How does a small protein hold on to a surface that offers greasy patches, charges of both signs and bare loop backbone, all side by side? That was the problem posed by this site on ribonuclease VapC from Pseudomonadota, a member of a family best known as the toxin halves of bacterial toxin-antitoxin pairs. Apolar side chains called for apolar partners, the charges called for their opposites, and the exposed backbone called for hydrogen bonds.

The binder was a nanobody, a single antibody domain that reaches its target through three loops, CDR1, CDR2 and CDR3. The structures and binding effects described here were all computed, not measured, and only experiments could confirm them.

Target, ribonuclease VapC: MLAIDTNVIVRYLTADHPVQAPQARALIDGHEVFVGTTVLLETEWVLRSAYGYSPVQVGEALRGFAGLPRVTLEDPALAATALDWMGQGMDFADALHLAKAEGCTAFVTFDRPLARAAKRLAQVTIRQP

Starting nanobody, the first parent sequence: EVQLVESGGGLVQPGGSLRLSCVGSGRSLSGAILGWYRQAPGQEPEFLARIFPNGTLEYADSVKGRFTISRDLAKSTVYLQMDYLKPEDTAVYYCNANDYLDGYNAWGQGTQVTVSS

Computed backbone of the complex, before any changes:
Amino acid sequence: MLAIDTNVIVRYLTADHPVQAPQARALIDGHEVFVGTTVLLETEWVLRSAYGYSPVQVGEALRGFAGLPRVTLEDPALAATALDWMGQGMDFADALHLAKAEGCTAFVTFDRPLARAAKRLAQVTIRQP
Amino acid sequence: EVQLVESGGGLVQPGGSLRLSCVGSGRSLSGAILGWYRQAPGQEPEFLARIFPNGTLEYADSVKGRFTISRDLAKSTVYLQMDYLKPEDTAVYYCNANDYLDGYNAWGQGTQVTVSS
């Protein structure tokens, strides 16, 4: 199983590079590949900030990629939860942080908009410092 | 190595139009954010317009409705159409190509635009 970097995923999804995009496709179609959560996070940022994707477009791209038969995510349940919350307006990084807090006593934040969204979406107790 | 060369600057009367061109060489521009900036003497650089790899456009409020960015990737060229020019548009205009994955951030040498009555 091959661990792949953000660049490989972005070339696959955008098909923007005449040499590297076909190479990324051949790699992902031909091998079992592993995607770390940190790589997934960076991929979201690159698509949104460097490629101009909307939140909906990022969500569709990442769900489509994660659903490929030979792609293994480090934490698929975490990714699924975070993508769902992003679809409801939460920043993807915040969604990952919050979803990882499920086993904790509380999630503590200074960010009032995040705290409000988290109270609606997450089961973990939300607390002010 | 990515090199950018601007052209199309010059002297124009208020209310006039100019079209700036920026030709890239060395690498494809297809994965880059392509943009235009300007700097007047004694001023900080000002963002004007950019086009993302997926075609999404952004404009500074100061030029929205008057300036139009476009690109021709087959010619490795980015354009800035400037209409209804004002004296305050007088500056050196720079193009920029910033490609996160290929790891470059290239600037042209600039082209002077002067709007005088």

Residues were numbered sequentially along each chain, not by an antibody scheme.

In the starting model, the binder's CDR3 covered the helical part of the site. Its Tyr100 hydrogen-bonded to the target's Glu42 and lay against Trp45 and Val46. Its Leu101 sat among the target's Asn7, Val10, Arg11 and Tyr51, and its Asp102 formed a salt bridge with Arg11.

CDR2 worked along the target's Ala50 to Tyr53. The binder's Phe52 and Pro53 made apolar contacts there, while Asn54 and Thr56 hydrogen-bonded to the target's backbone. From CDR1, Ile33 touched the target's Ala50, and the Ser30 side chain hydrogen-bonded to the backbone of Asp16.

## Trial 1: Y100I and L101F

Two neighboring CDR3 residues changed together, Tyr100 to Ile and Leu101 to Phe. Computed binding went down sharply, and the parent sequence stayed in place. Tyr100 had bonded to the target's Glu42 and covered Trp45 and Val46; Leu101 had filled the space around Val10. Neither new residue could be placed reliably. Ile lacks both the ring and the hydroxyl of Tyr, which may have mattered, but the pair could not be separated.

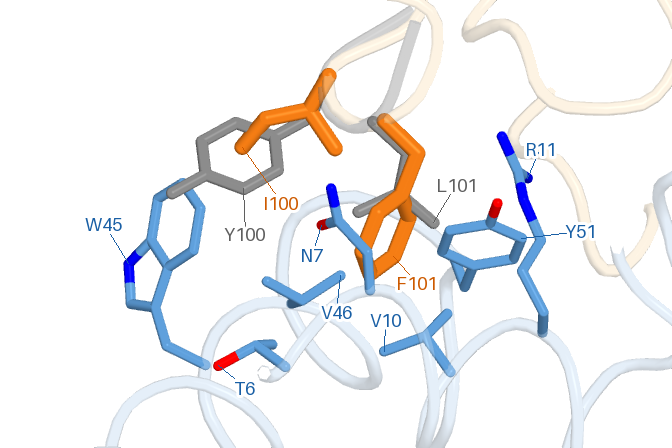
Y100I and L101F laid onto the earlier design's pose, with the old side chains gray, the new ones orange and target residues including Val10, Arg11, Trp45 and Val46 blue. These views use one predicted model apiece and draw its polar contacts as dashes; the description keeps to bonds found in a majority of the models.

## Trial 2: I33L and Y100W

Here Ile33 in CDR1 became Leu, and Tyr100 in CDR3 became Trp. The pair underperformed the parent sequence in silico by a wide margin and was dropped. Ile33 had touched the target's Ala50, and Tyr100 had held Glu42, Trp45 and Val46. The new pose was too uncertain to show what replaced those contacts. Trp kept an aromatic surface but lost the hydroxyl, a possible part of the cost.

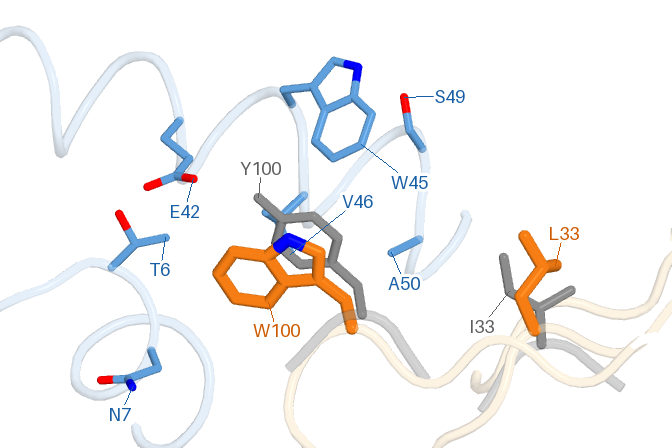
Y100W and I33L, with target residues including Glu42, Trp45, Val46 and Ala50.

## Trial 3: Y100S and L101P

The same two CDR3 positions changed again, this time to Ser and Pro. The combination was computed to be strongly unfavorable, so the parent sequence did not change. Ser100 kept a hydroxyl but had no ring to lay against the target's Trp45 and Val46. Pro101 replaced a flexible apolar side chain with a rigid one. No dependable pose emerged, so the loss of apolar surface remained only a likely contributor.

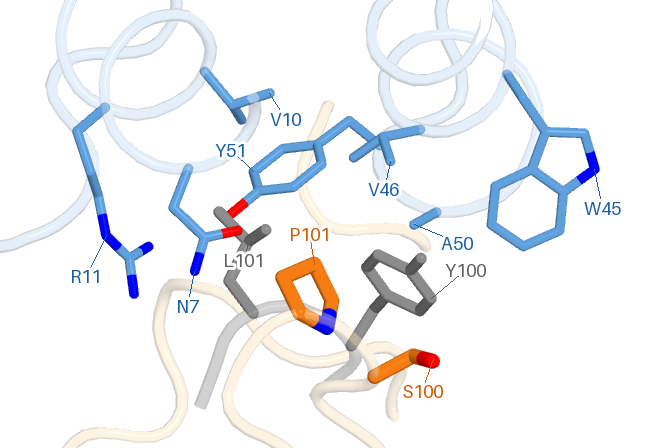
L101P and Y100S laid onto the earlier design's pose, with target residues including Val10, Arg11, Trp45 and Val46.

## Trial 4: F52L and D102E

Phe52 in CDR2 became Leu, and Asp102 in CDR3 became Glu. Computed binding went down, plainly but not drastically, and the parent sequence was kept. Glu102 preserved the salt bridge with the target's Arg11, as its matching charge would allow. Leu52, however, only grazed Tyr51 and Gly52, where Phe52 had made firm contact.

Elsewhere, the binder's Ile33 lost Ala50 and Thr56 lost its hydrogen bond to the backbone of Gly52. New contacts from Ser28 to Pro18, Ser30 to Asp16 and Tyr100 to Glu42 did not make up the difference. The smaller, non-aromatic Leu may have been the weaker partner for Tyr51.

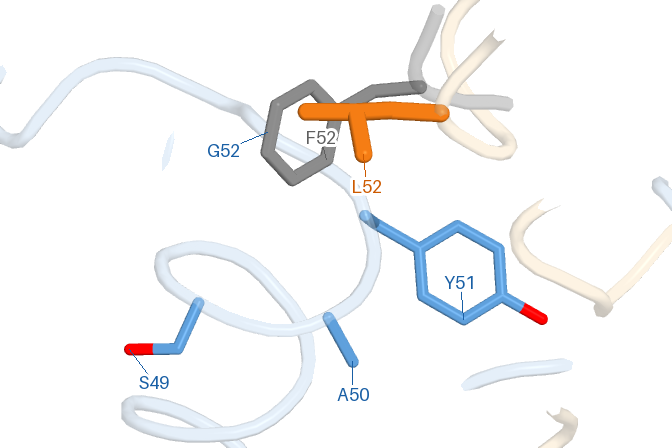
F52L, with the target's Ser49, Ala50, Tyr51 and Gly52.

## Trial 5: I33P and Y100V

Ile33 became Pro and Tyr100 became Val. Against the parent sequence, which remained the reference, computed binding fell a long way. The contacts at stake were Ile33 with the target's Ala50, and Tyr100 with Glu42, Trp45 and Val46. Their replacements had no trustworthy placement. Val is apolar but small, and it cannot form the side-chain hydrogen bond that Tyr100 had made, which may explain part of the drop.

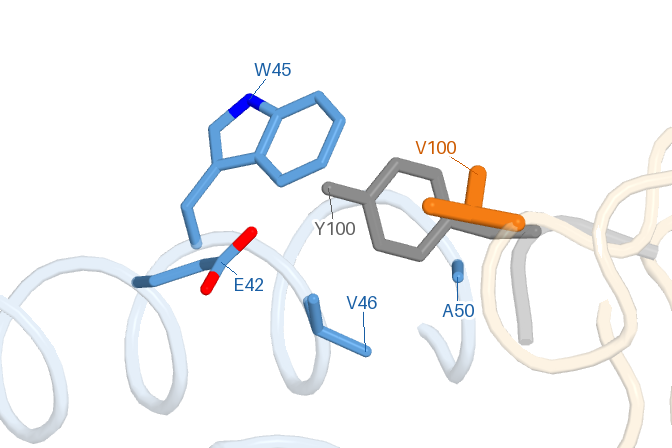
Y100V, with the target's Glu42, Trp45, Val46 and Ala50.

## Trial 6: P53F and L101W

Pro53 in CDR2 became Phe, and Leu101 in CDR3 became Trp. This pair was computed to be highly unfavorable and was not carried forward. Pro53 had rested on the target's Ala50 and Tyr51, and Leu101 had nestled among Asn7, Val10, Arg11 and Tyr51. Both substitutions added aromatic bulk, perhaps more than the site could accommodate, though the unsettled pose could not show it.

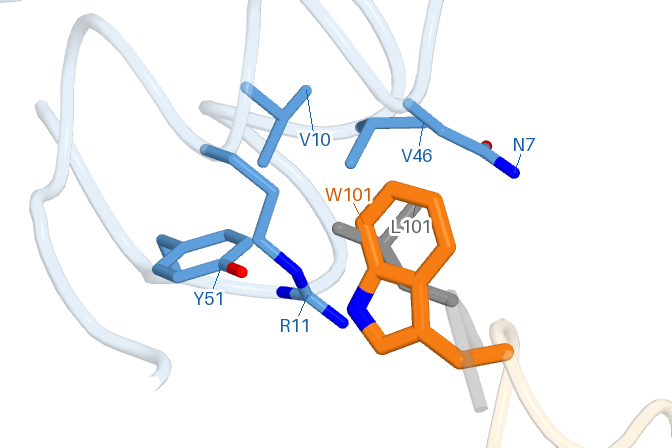
L101W, with target residues including Val10, Arg11, Val46 and Tyr51.

## Trial 7: S30F and D102F

Phe replaced both Ser30 in CDR1 and Asp102 in CDR3. The double substitution fell far behind the parent sequence in silico, leaving that sequence in place. Ser30 had hydrogen-bonded to the backbone of the target's Asp16, and Asp102 had paired with Arg11. Phe can supply neither a side-chain hydrogen bond of that kind nor a charge, a reasonable explanation given that no firm pose was available.

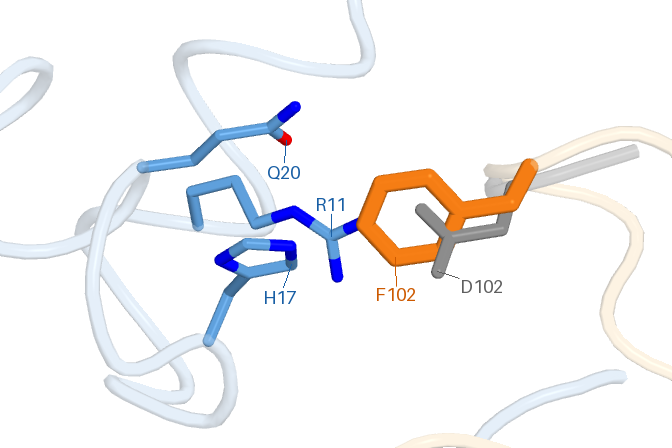
D102F laid onto the earlier design's pose, with the target's Arg11, His17 and Gln20.

## Trial 8: L101V and D102L

Two adjacent CDR3 residues changed, Leu101 to Val and Asp102 to Leu. Computed binding dropped steeply, and the parent sequence stood. Val101 offered less apolar surface than Leu for the target's Val10 and its neighbors, while Leu102 had no charge to offer Arg11. The loss of that charge probably hurt, but the model gave no reliable new contacts to check.

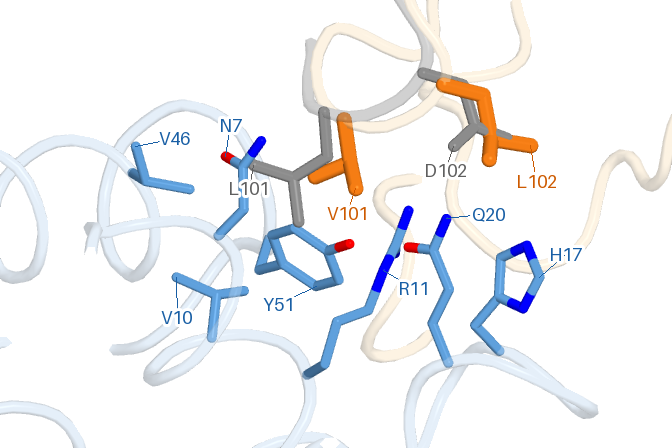
L101V and D102L laid onto the earlier design's pose, with target residues including Val10, Arg11 and Tyr51.

## Trial 9: T56K and D99S

Thr56 in CDR2 became Lys, and Asp99 in CDR3 became Ser. The result was a large computed loss, and the parent sequence was retained. Thr56 had used its side chain to hydrogen-bond to the backbone of the target's Gly52; Asp99 had made no steady contact. Lys is longer and charged, so it may have fitted poorly in Thr's place, but the pose was not dependable enough to tell.

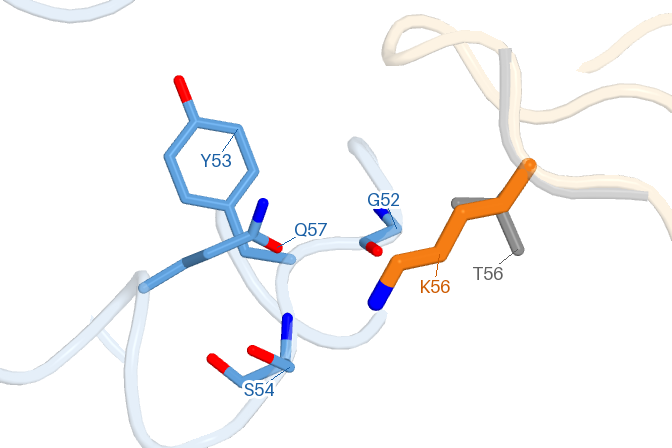
T56K laid onto the earlier design's pose, with the target's Gly52, Tyr53, Ser54 and Gln57.

## Trial 10: S30R and G31S

Two neighboring CDR1 residues changed, Ser30 to Arg and Gly31 to Ser. The pair outperformed the parent sequence in silico and became the new parent. Ser30's hydrogen bond to the backbone of the target's Asp16 gave way to contact between Arg30 and that same residue. Opposite charges there plausibly helped. Ser31 touched Arg11, Asp16 and Tyr51 only lightly, much as Gly31 had touched the last two. The gain belonged to the pair, since neither substitution was tested alone.

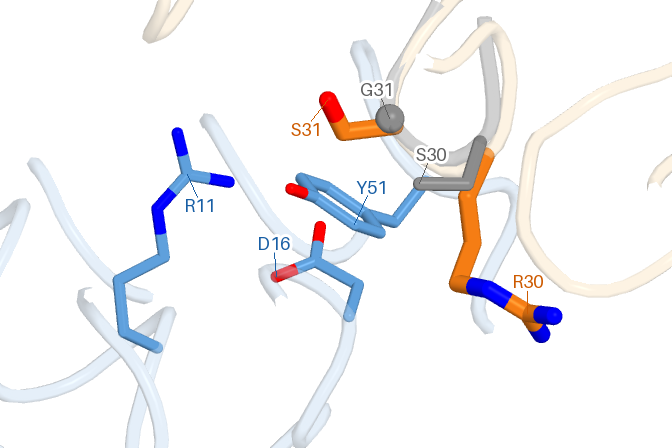
G31S and S30R, with the target's Arg11, Asp16 and Tyr51.

## Trial 11: S28T and D99S

Built on the new parent, this trial changed Ser28 in CDR1 to Thr and Asp99 in CDR3 to Ser. Computed binding went up again, and the pair was carried forward. Thr28 gained a light contact with the target's Asp16 and His17, while residue 99 had no steady contact before or after.

Meanwhile, Asn54's side chain lost its hydrogen bond to the backbone of Tyr51, and Leu101 lost its contact with Tyr51. The contacts therefore did not explain the gain. D99S had also appeared beside T56K in a losing pair, so its effect seemed to depend on its company or background.

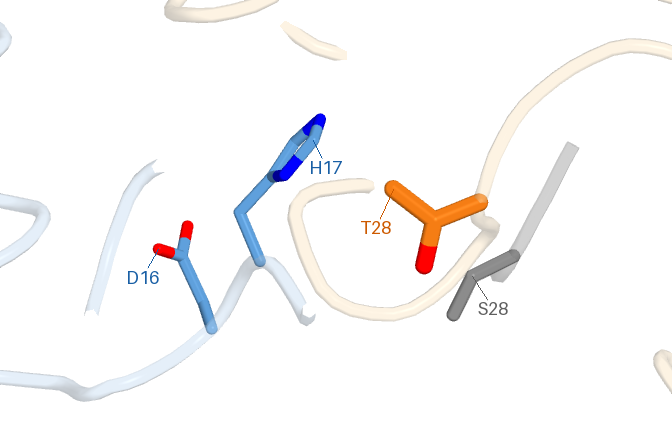
S28T, with the target's Asp16 and His17.

## Trial 12: I33V and P53V

Val replaced both Ile33 in CDR1 and Pro53 in CDR2. Computed binding went down sharply, so the parent sequence from the previous trial was kept. Yet Val33 still touched the target's Ala50. Val53 still met Tyr51 and gained a backbone-to-backbone hydrogen bond with Ala50, and Asn54's side chain regained its bond to the backbone of Tyr51. Phe52 lost its contact with Tyr51, but that alone hardly accounted for so large a fall.

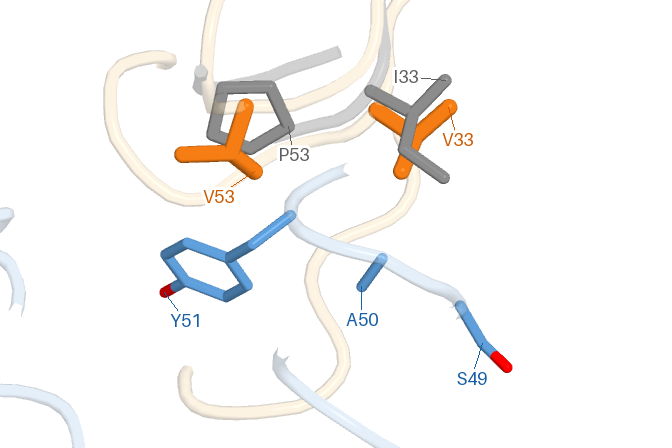
P53V and I33V, with the target's Ser49, Ala50 and Tyr51.

## Trial 13: F52I and Y100I

Phe52 in CDR2 and Tyr100 in CDR3 both became Ile. The pair was computed to be very unfavorable, and the parent sequence held. Phe52 had contacted the target's Tyr51 and Gly52, while Tyr100 had bonded to Glu42 and lain against Glu42, Trp45 and Val46. Two aromatic rings were lost at once, a likely cost, although the new arrangement could not be modelled with confidence.

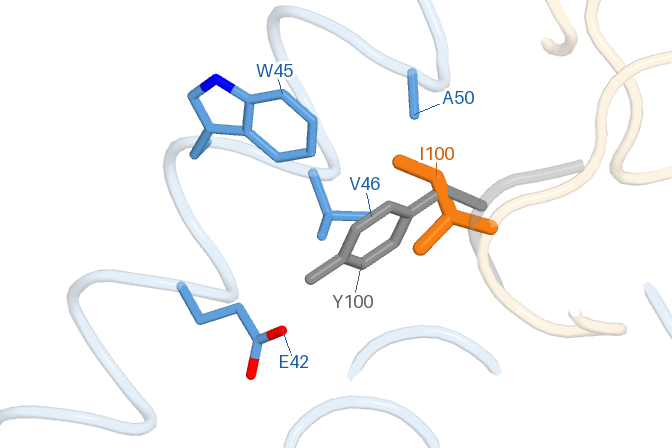
Y100I laid onto the earlier design's pose, with the target's Glu42, Trp45, Val46 and Ala50.

## Trial 14: N54G and D102N

Asn54 in CDR2 became Gly, and Asp102 in CDR3 became Asn. In silico, the pair trailed the parent sequence badly and was set aside. Asn54 had made a backbone-to-backbone hydrogen bond with the target's Tyr51, and its side chain had bonded to the backbone of Gly52. Gly has no side chain to do the latter, and Asn102 has no charge to pair with Arg11. Either loss could have contributed, but the pose remained unclear.

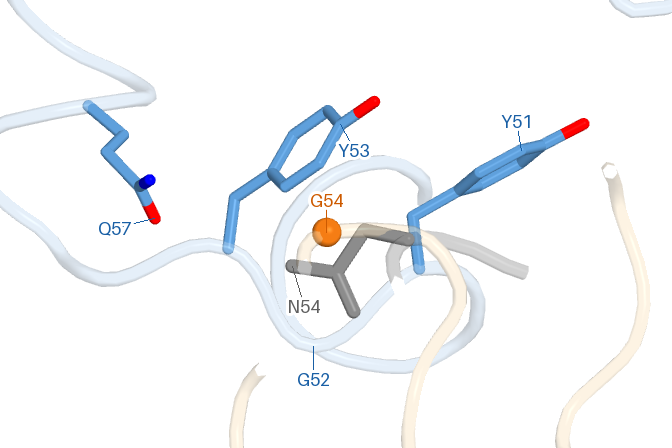
N54G, with the target's Tyr51, Gly52, Tyr53 and Gln57.

## Trial 15: T28I and Y100D

Thr28 in CDR1 became Ile, and Tyr100 in CDR3 became Asp. The computed loss was large, and the parent sequence was unchanged. Ile28 gave up the light contact with the target's Asp16 and His17. Asp100 lost Glu42, Trp45 and Val46, and merely brushed Ala50. Asn54's side-chain bond to the backbone of Tyr51 and Leu101's contact with Tyr51 both returned, without rescuing the prediction. Placing a negative charge near Glu42, with no ring for Trp45, was probably a poor exchange.

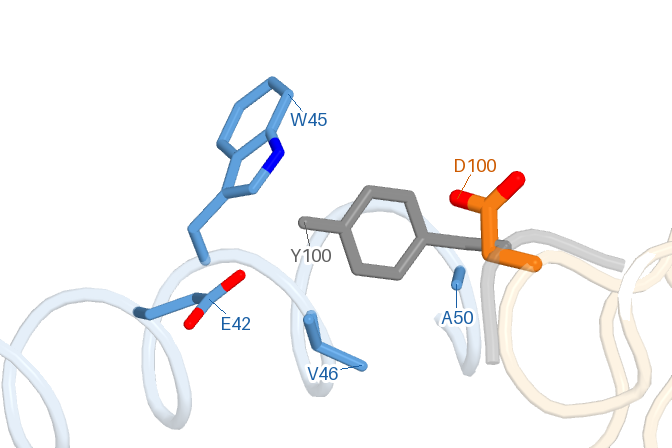
Y100D, with the target's Glu42, Trp45, Val46 and Ala50.

## Trial 16: R30Y and I33M

Two CDR1 residues changed, Arg30 to Tyr and Ile33 to Met. They underperformed the parent sequence by a wide margin in silico and were not kept. Tyr30 left the target's Asp16 and rested on Pro18 instead, while Met33 made only faint contact with Ser49 and Ala50. Asn54 regained its side-chain bond to the backbone of Tyr51. Losing the positive charge beside Asp16 may have contributed.

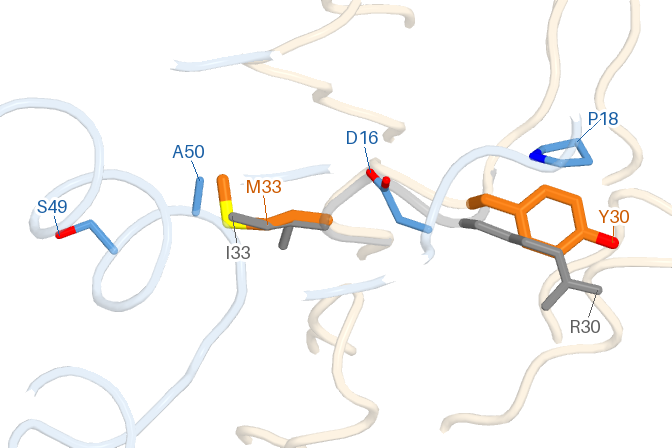
I33M and R30Y, with the target's Asp16, Pro18, Ser49 and Ala50.

## Trial 17: R30I and L101F

Arg30 in CDR1 became Ile, and Leu101 in CDR3 became Phe. Computed binding fell heavily, and the parent sequence stayed as it was. Arg30 had contacted the target's Asp16, and Leu101 had contacted Asn7, Val10 and Arg11. Ile has no charge to offer Asp16, a plausible part of the loss, but no reliable pose showed how either new residue would sit.

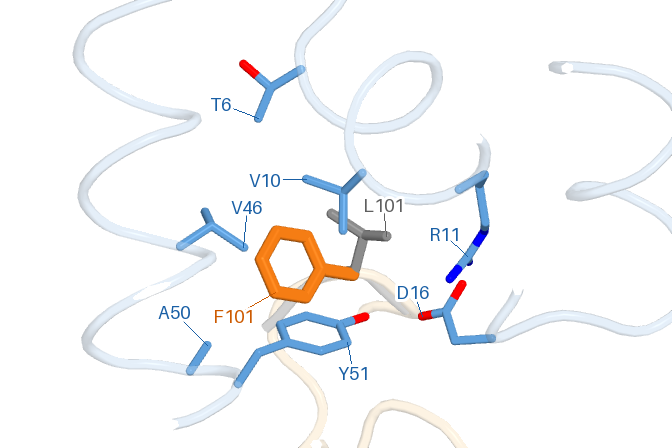
L101F laid onto the earlier design's pose, with target residues including Val10, Arg11, Val46 and Tyr51.

## What this target wanted from a binder

The best design overall was the parent sequence set in trial 11. It carried S28T, S30R, G31S and D99S, and its computed binding was far better than that of the start.

Best design: EVQLVESGGGLVQPGGSLRLSCVGSGRTLRSAILGWYRQAPGQEPEFLARIFPNGTLEYADSVKGRFTISRDLAKSTVYLQMDYLKPEDTAVYYCNANSYLDGYNAWGQGTQVTVSS

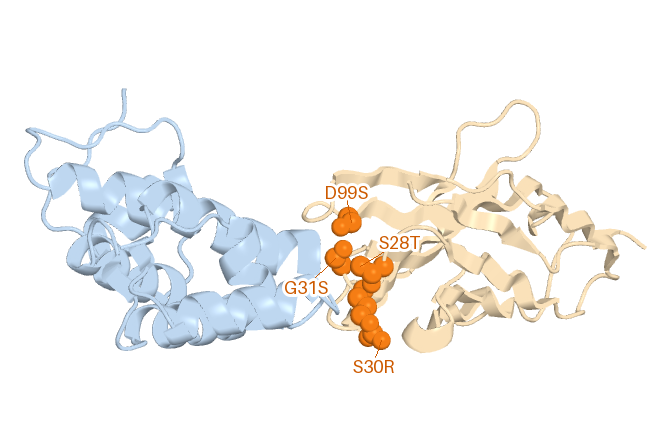
The whole final complex, with the target pale blue, the binder pale orange and the side chains that differ from the start shown as orange spheres.

The predictions favored keeping the CDR3 trio. At position 100, they favored Tyr, which joined an aromatic ring to a hydroxyl for the target's Trp45, Val46 and Glu42; Ile, Val, Ser, Trp and Asp all came with large losses. At 101, they favored Leu beside Val10 and Arg11, over both smaller Val and bulkier Phe or Trp, as well as Pro. At 102, a negative charge suited Arg11: every pair that removed it fell far, while the pair containing Glu kept the salt bridge and lost less.

In CDR2, the predictions favored aromatic Phe52 against Tyr51 and Gly52, compact Pro53 against Ala50 and Tyr51, and the hydrogen-bonding side chains of Asn54 and Thr56 along the loop backbone. In CDR1, Ile33 outdid Leu, Pro, Val and Met, though the Val result showed that keeping contact with Ala50 was not enough. Arg30 suited acidic Asp16 better than Tyr or Ile did.

What the predictions advised against was uncharged residues opposite Arg11, a negative charge near Glu42, and swaps at the apolar contacts that changed size or shape. Every trial changed two residues at once, so these lessons describe patterns across pairs, not the proven effect of any single substitution.